Interviewer: The target is a bacterial XXXCH domain-containing protein: MDFQTLKGNMDEVFERILDKTNHGEQPELKDAQEFVRLCRLLHMQASEEWAAEAEDFAHLAEKFLQVLKEDDLQESIVIVESLDAAKDYCHRMFSL

The starting binder is a nanobody: EVQLVESGGGLVQAGGSLRLSCVASGITIGDHFLAWYRQPPGNERDWVATITRSWESYADSVKGRFTVSRDNAKNTLYLQMNSLEPEDTATYYCWDGNAIIWGQGTLVTVSS

Computed backbone of the complex, before any changes:
Amino acid sequence: MDFQTLKGNMDEVFERILDKTNHGEQPELKDAQEFVRLCRLLHMQASEEWAAEAEDFAHLAEKFLQVLKEDDLQESIVIVESLDAAKDYCHRMFSL
Amino acid sequence: EVQLVESGGGLVQAGGSLRLSCVASGITIGDHFLAWYRQPPGNERDWVATITRSWESYADSVKGRFTVSRDNAKNTLYLQMNSLEPEDTATYYCWDGNAIIWGQGTLVTVSS
Repeated sequence: MDFQTLKGNMDEVFERILDKTNHGEQPELKDAQEFVRLCRLLHMQASEEWAAEAEDFAHLAEKFLQVLKEDDLQESIVIVESLDAAKDYCHRMFSL
Repeated sequence: EVQLVESGGGLVQAGGSLRLSCVASGITIGDHFLAWYRQPPGNERDWVATITRSWESYADSVKGRFTVSRDNAKNTLYLQMNSLEPEDTATYYCWDGNAIIWGQGTLVTVSS
């Protein structure tokens, strides 16, 4: 999967997750699973300069999935807010 | 036992400054996703700032006034708050996203 397709798919899935948490609703488990899969792919593609950041992002996404499986909506919302902040940083730094 | 303990809260006049600390024990917070949240009286918990190994991000309402930082040798997260406004009145919480734990909070009251 090329980088632009990967980024586009990640953005689509994350927007669905963020829309749910912004309305105080439980994200779909399938969306969380797909997001984690895409974050792991991003980490595998990451250059040496960004490998550590991509790994950190994927780990936080894994924590989101873990918390979601435990049905902890409030903690899921908190983690999604941190993922959103990290996504904004990557957007600015990569001109993505 | 894994703990995050906030301190440094108190009463301050508008325009003043305050530095909050969050000391971790039982874990090393090094490169973790760390954040500050605040809960104004009678309101929901709001995101304030996040720090990781390589970047920091701030809520628009605090940008330019607050600075998040950490001292890994002291295993401590900081929030420097300048130009405080009454709207900054809240209980402030630190959060570790890797360990999924919260501190118990420290109250900041900004009087006009």

Numbering each chain sequentially, without an antibody scheme, where do they meet?

Designer: On target helices, where hydrophobic L60, V67, V78, I79, A85, A86 and Y89 lie among charged E53, D56, K63, E75 and E81. The nanobody uses its CDR loops and framework residues Y37, W47 and W102. Every structure and outcome here is computed, with no experimental check.

Interviewer: The first mutant is T52M+W55A+N98F. In CDR2, T52 has no steady contact and W55 rests on target A85, A86 and Y89. In CDR3, N98 makes a backbone hydrogen bond to target K63. How does binding shift, if at all?

Designer: Sharply upward, in the prediction, making this the current lead. M52 reaches target A86, A55 retains Y89, and F98 keeps the bond while covering D56, H59 and L60. Added hydrophobic contact probably helps, but no edit can be credited alone.

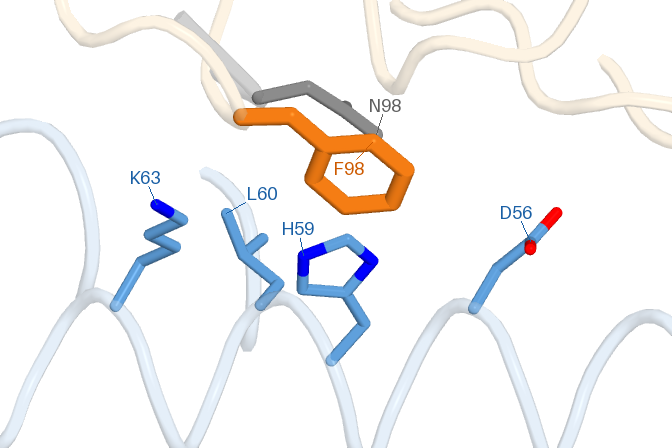
N98F beside target D56, H59, L60 and K63, with the old side chain gray, the new orange and the target blue. Throughout, dashed lines are the polar contacts of just the one model drawn; some don't hold up in repeat predictions, and the text doesn't count them.

Interviewer: Suppose someone swaps in M52K+S57M+F98L. M52 and F98 hold those new contacts, and CDR2's S57 grazes target A85 and Y89. An upgrade?

Designer: No, a large predicted downgrade, with no reliable binding pose. Putting charge near target A86 or losing the aromatic ring could be responsible.

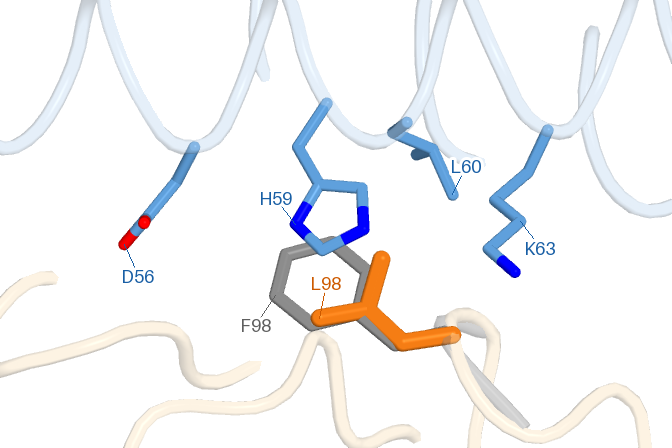
F98L laid onto the earlier pose, near target D56, H59, L60 and K63.

Interviewer: CDR2's R53 forms salt bridges with target E55 and D56. Is binding worse or better with R53G?

Designer: Much worse, most likely: the model cannot place the binder confidently. Glycine removes the positive charge facing that acidic patch and may loosen the loop.

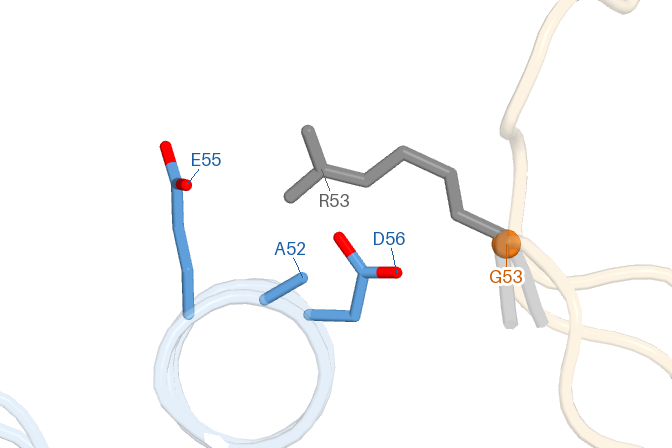
R53G laid onto the earlier pose, near target A52, E55 and D56.

Interviewer: CDR3's I100 lies against target K63, V67 and E75. Summarise the consequence of I100L.

Designer: Essentially unaltered predicted binding, so the current lead stays. Leucine keeps K63 and V67 but leaves E75. These similarly sized side chains apparently serve equally well.

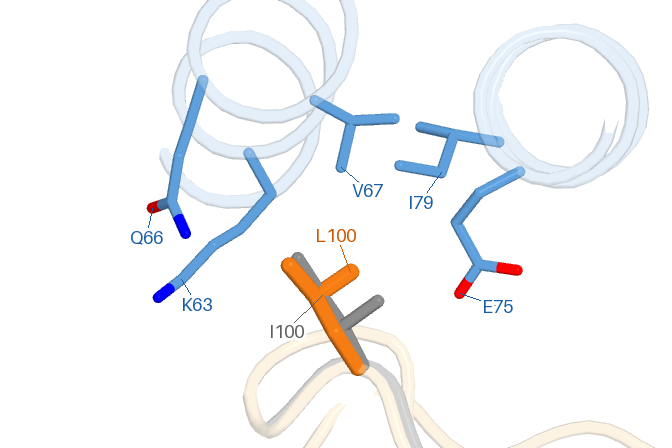
I100L beside target K63, V67 and E75.

Interviewer: Take M52R+G97W+F98Q. M52 touches target A86, CDR3's G97 skims L60 and K63, and F98 covers D56, H59 and L60. Before I order it, does it hurt?

Designer: Yes, predicted binding suffers badly, and no dependable pose emerges. Hydrophobic contacts may be lost at binder positions 52 and 98, or tryptophan may crowd the interface.

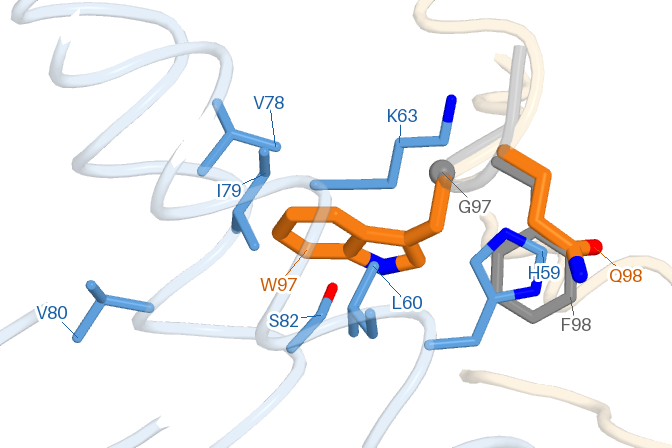
G97W+F98Q laid onto the earlier pose, near target H59, L60, K63 and I79.

Interviewer: CDR1's G30 has no lasting target contact. Does G30S shift binding?

Designer: It doesn't shift appreciably in the model, and isn't kept. Serine also stays clear of the target, presumably explaining the indifference.

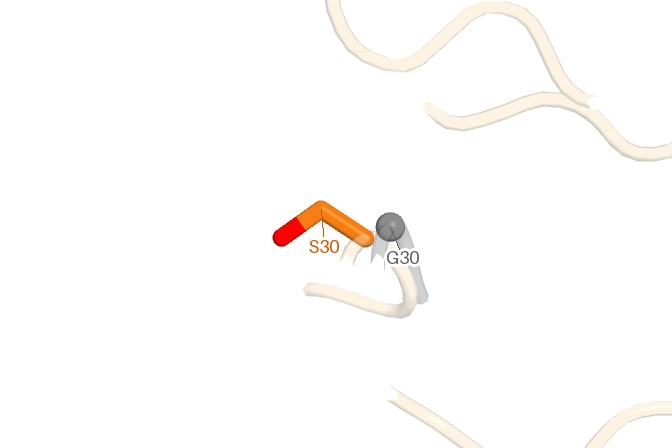
G30S, with no target residue close enough to draw.

Interviewer: S57 brushes target A85 and Y89, while I100 meets K63, V67 and E75. Would S57L+I100L be an upgrade?

Designer: Yes, a predicted upgrade, and the new current lead. L57 settles against target A86 and Y89, while L100 holds K63 and V67. Since I100L alone is neutral, the gain probably comes from leucine covering the hydrophobic surface around Y89.

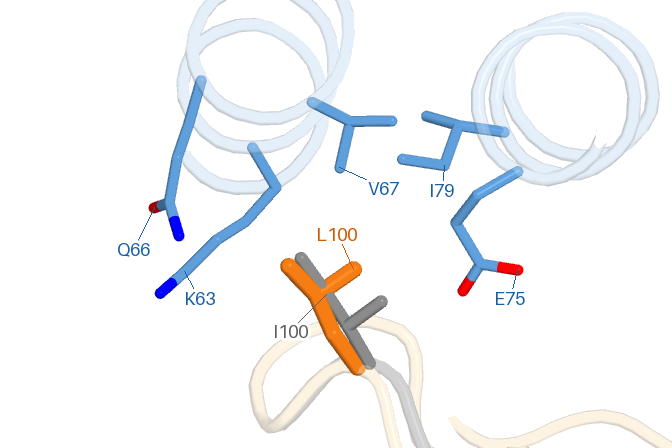
I100L beside target K63, V67 and E75.

Interviewer: CDR1's H32 has no steady partner on the target. Worse or better with H32S?

Designer: Better, the prediction says, so this becomes the current lead. S32 has no steady partner either. Elsewhere, binder M52 gains target Y89, and R53 gains a backbone hydrogen bond with E53 but loses its E55 salt bridge. Binder D46 also approaches like-charged E81. These mixed changes don't clearly explain the gain.

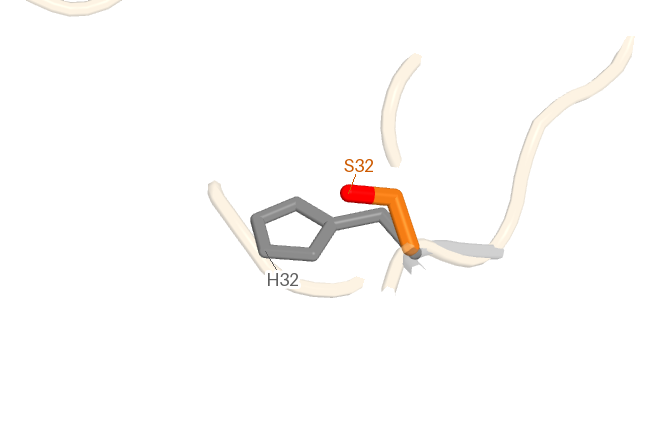
H32S, with no target residue within drawing range.

Interviewer: L100 sits on target K63 and V67. What is the consequence of L100W?

Designer: Greatly reduced binding is predicted. Tryptophan touches target Q66 and V67 but leaves K63, and binder F98 loses its backbone bond to K63. The ring seems too bulky here.

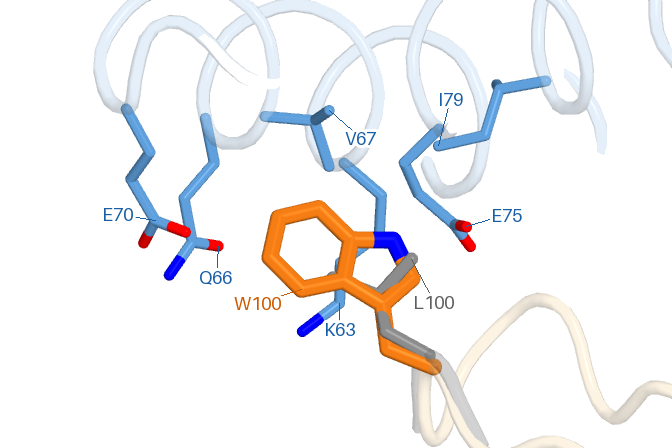
L100W beside target K63, Q66 and V67.

Interviewer: R53 touches target A52, bonds with E53 and pairs with D56. F98 covers D56, H59 and L60 and bonds to K63. Does R53Y+F98A hurt?

Designer: Yes, severely, by prediction. Y53 keeps only target A52, and A98 only the K63 backbone bond. Losing both the salt bridge and the ring's packing probably accounts for it.

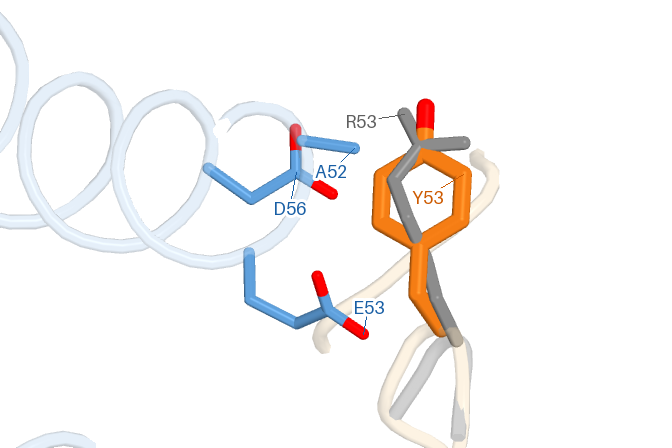
R53Y beside target A52, E53 and D56.

Interviewer: A55 touches target Y89, and L100 touches K63 and V67. CDR3's W95 hydrogen-bonds to E75 and lies across V78, I79 and S82. How does A55R+W95H+L100I shift binding?

Designer: Far downward, as modelled. H95 preserves the hydrogen bond but loses the packing, R55 comes near the target's like-charged R92, and I100 regains E75. Lost hydrophobic cover and charge repulsion are both plausible causes.

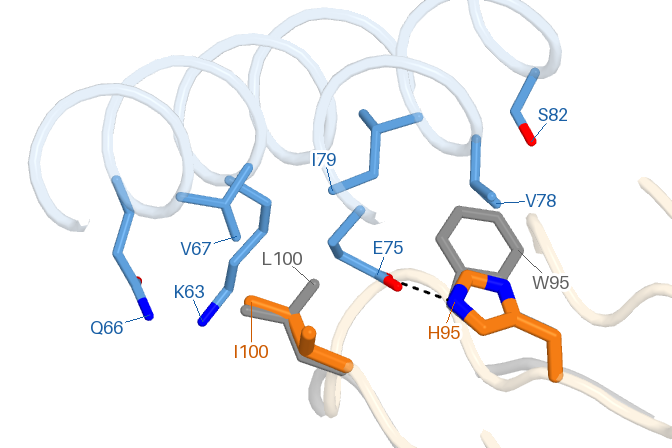
W95H+L100I beside target K63, V67, E75, V78, I79 and S82.

Interviewer: In CDR2, S54 makes a backbone bond with target E53, A55 meets Y89, and L57 meets A86 and Y89. Is S54N+A55M+L57V an upgrade?

Designer: No, a predicted downgrade. N54 loses the bond, M55 spreads over target E53, Y89 and C90, and V57 trades A86 for A85. Methionine's extra contacts apparently don't make up for the other changes.

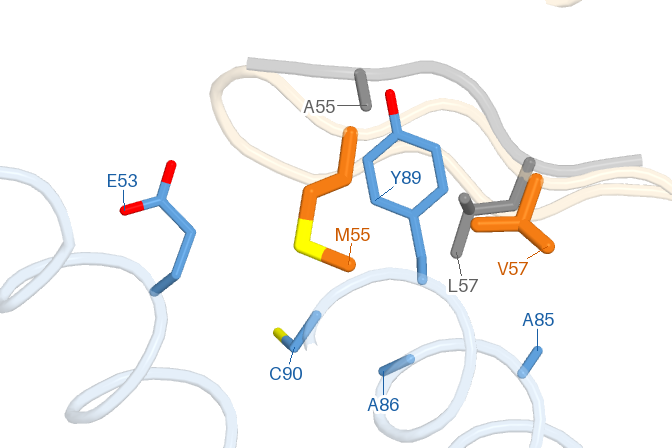
A55M+L57V beside target E53, A85, A86, Y89 and C90.

Interviewer: M52 rests on target A86 and Y89, S54 bonds with E53, and L100 touches K63 and V67. Worse or better with M52T+S54T+L100I?

Designer: Worse, the model suggests. T54 adds hydrogen bonding to target E53 and I100 reaches E75, but T52 loses A86 and Y89. Threonine is probably too short to replace methionine, though that edit isn't isolated.

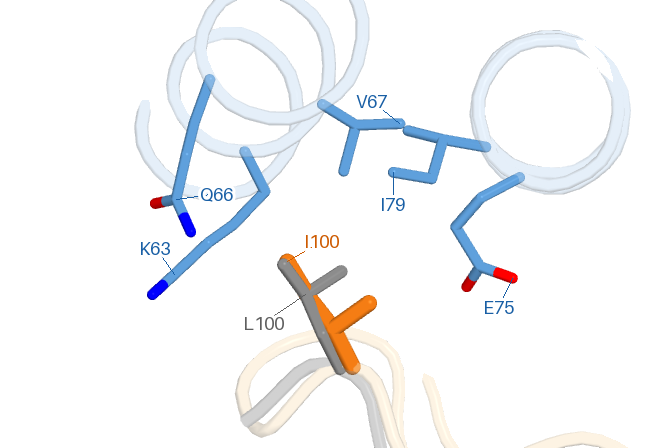
L100I beside target K63, V67 and E75.

Interviewer: CDR1's D31 has no steady contact, while F98 engages target D56, H59, L60 and K63. Summarise D31N+F98N.

Designer: Reduced predicted binding. N31 merely grazes target D56, and N98 only skims H59 and K63. Leaving L60 without the ring is the likelier cost.

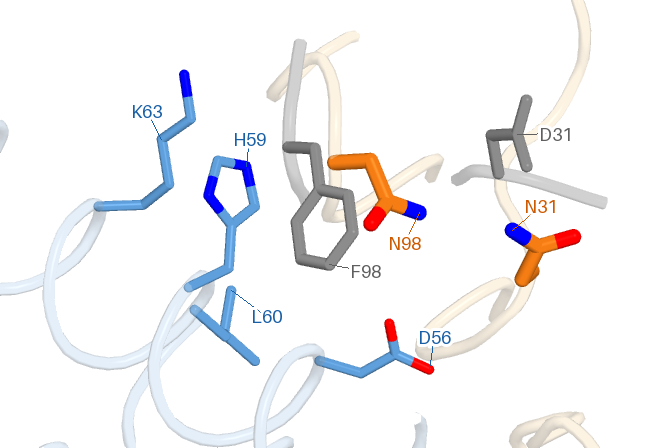
D31N+F98N beside target D56, H59, L60 and K63.

Interviewer: With F98 on that same patch and L100 on target K63 and V67, does F98L+L100I hurt?

Designer: Yes, binding is expected to suffer. L98 keeps target H59 and L60 but loses D56 and the K63 bond, while I100 exchanges V67 for E75. Isoleucine and leucine tie at binder position 100 in an earlier background, so I suspect the missing ring.

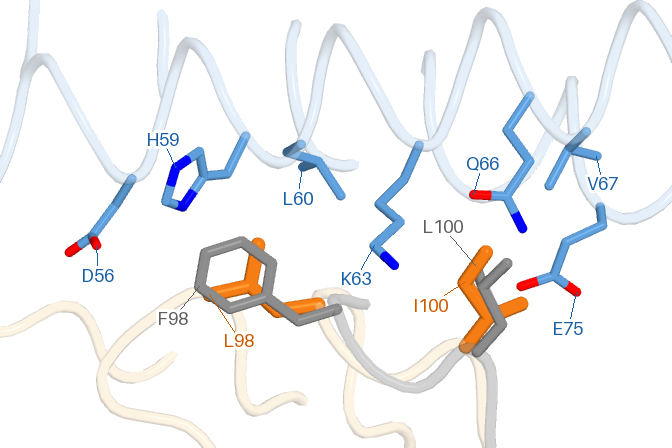
F98L+L100I beside target D56, H59, L60, K63, V67 and E75.

Interviewer: CDR1's F33 touches target L60, A55 touches Y89, and W95 engages E75, V78, I79 and S82. How does F33I+A55R+W95L shift binding?

Designer: Steeply downward in the prediction, with no trustworthy pose. Smaller replacements for the aromatics may leave gaps, and arginine may again face target R92.

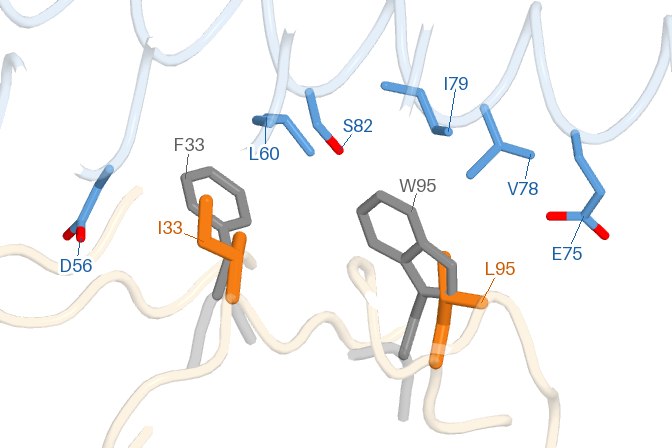
F33I+W95L laid onto the earlier pose, near target L60, E75, V78, I79 and S82.

Interviewer: R53 engages target A52, E53 and D56, A55 touches Y89, and F98 spans D56, H59, L60 and K63. Is R53Y+A55M+F98L an upgrade?

Designer: No, a large predicted downgrade, and the pose moves. Y53 and L98 make only backbone hydrogen bonds, to target D56 and K63 respectively, while M55 touches E53, A86 and Y89. Binder Y37 loses its bonds to V78 and S82. Removing the charge and the ring plausibly unseats the binder.

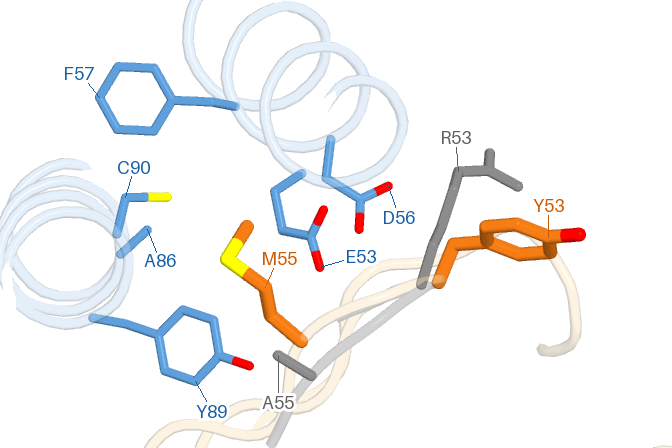
R53Y+A55M near target E53, D56, A86 and Y89, with the old binder laid onto the new pose.

Interviewer: Which design comes out best overall?

Designer: The one carrying H32S+T52M+W55A+S57L+N98F+I100L, predicted to bind far better than the start, with a confidently modelled interface: EVQLVESGGGLVQAGGSLRLSCVASGITIGDSFLAWYRQPPGNERDWVATIMRSAELYADSVKGRFTVSRDNAKNTLYLQMNSLEPEDTATYYCWDGFALIWGQGTLVTVSS

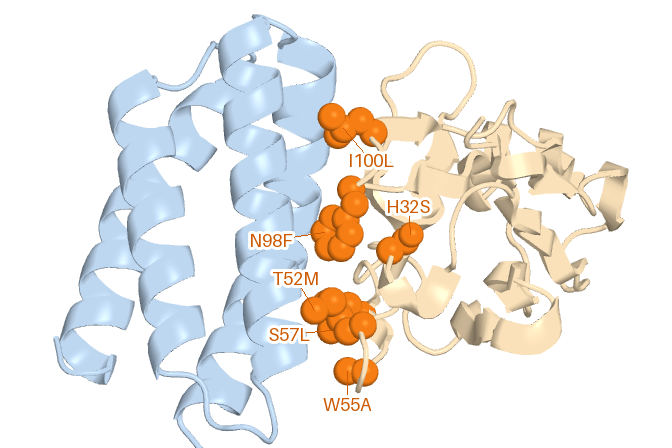
The final complex, target pale blue and binder pale orange, with side chains that differ from the start as orange spheres.

Interviewer: What does this target want from a binder?

Designer: The predictions favor broad hydrophobic contact with a positive charge at the acidic patch. Binder R53 supplies that charge to target D56. Aromatic F98 covers target H59 and L60, with binder F33 also on L60, and W95 covers V78 and I79 while bonding to E75. Binder M52 and L57, with small A55, fit the surface around target A86 and Y89. Binder position 100 suits leucine or isoleucine, and serine beats histidine at 32 for unclear reasons. Framework Y37, W47 and W102 contact the target's E75 to A85 stretch, though they are never varied.

The predictions disfavor removing R53 or putting tryptophan at binder position 100. They also argue against shrinking binder residues 95 or 98 and placing positive charge at 52 or 55, although that evidence comes only from combined edits.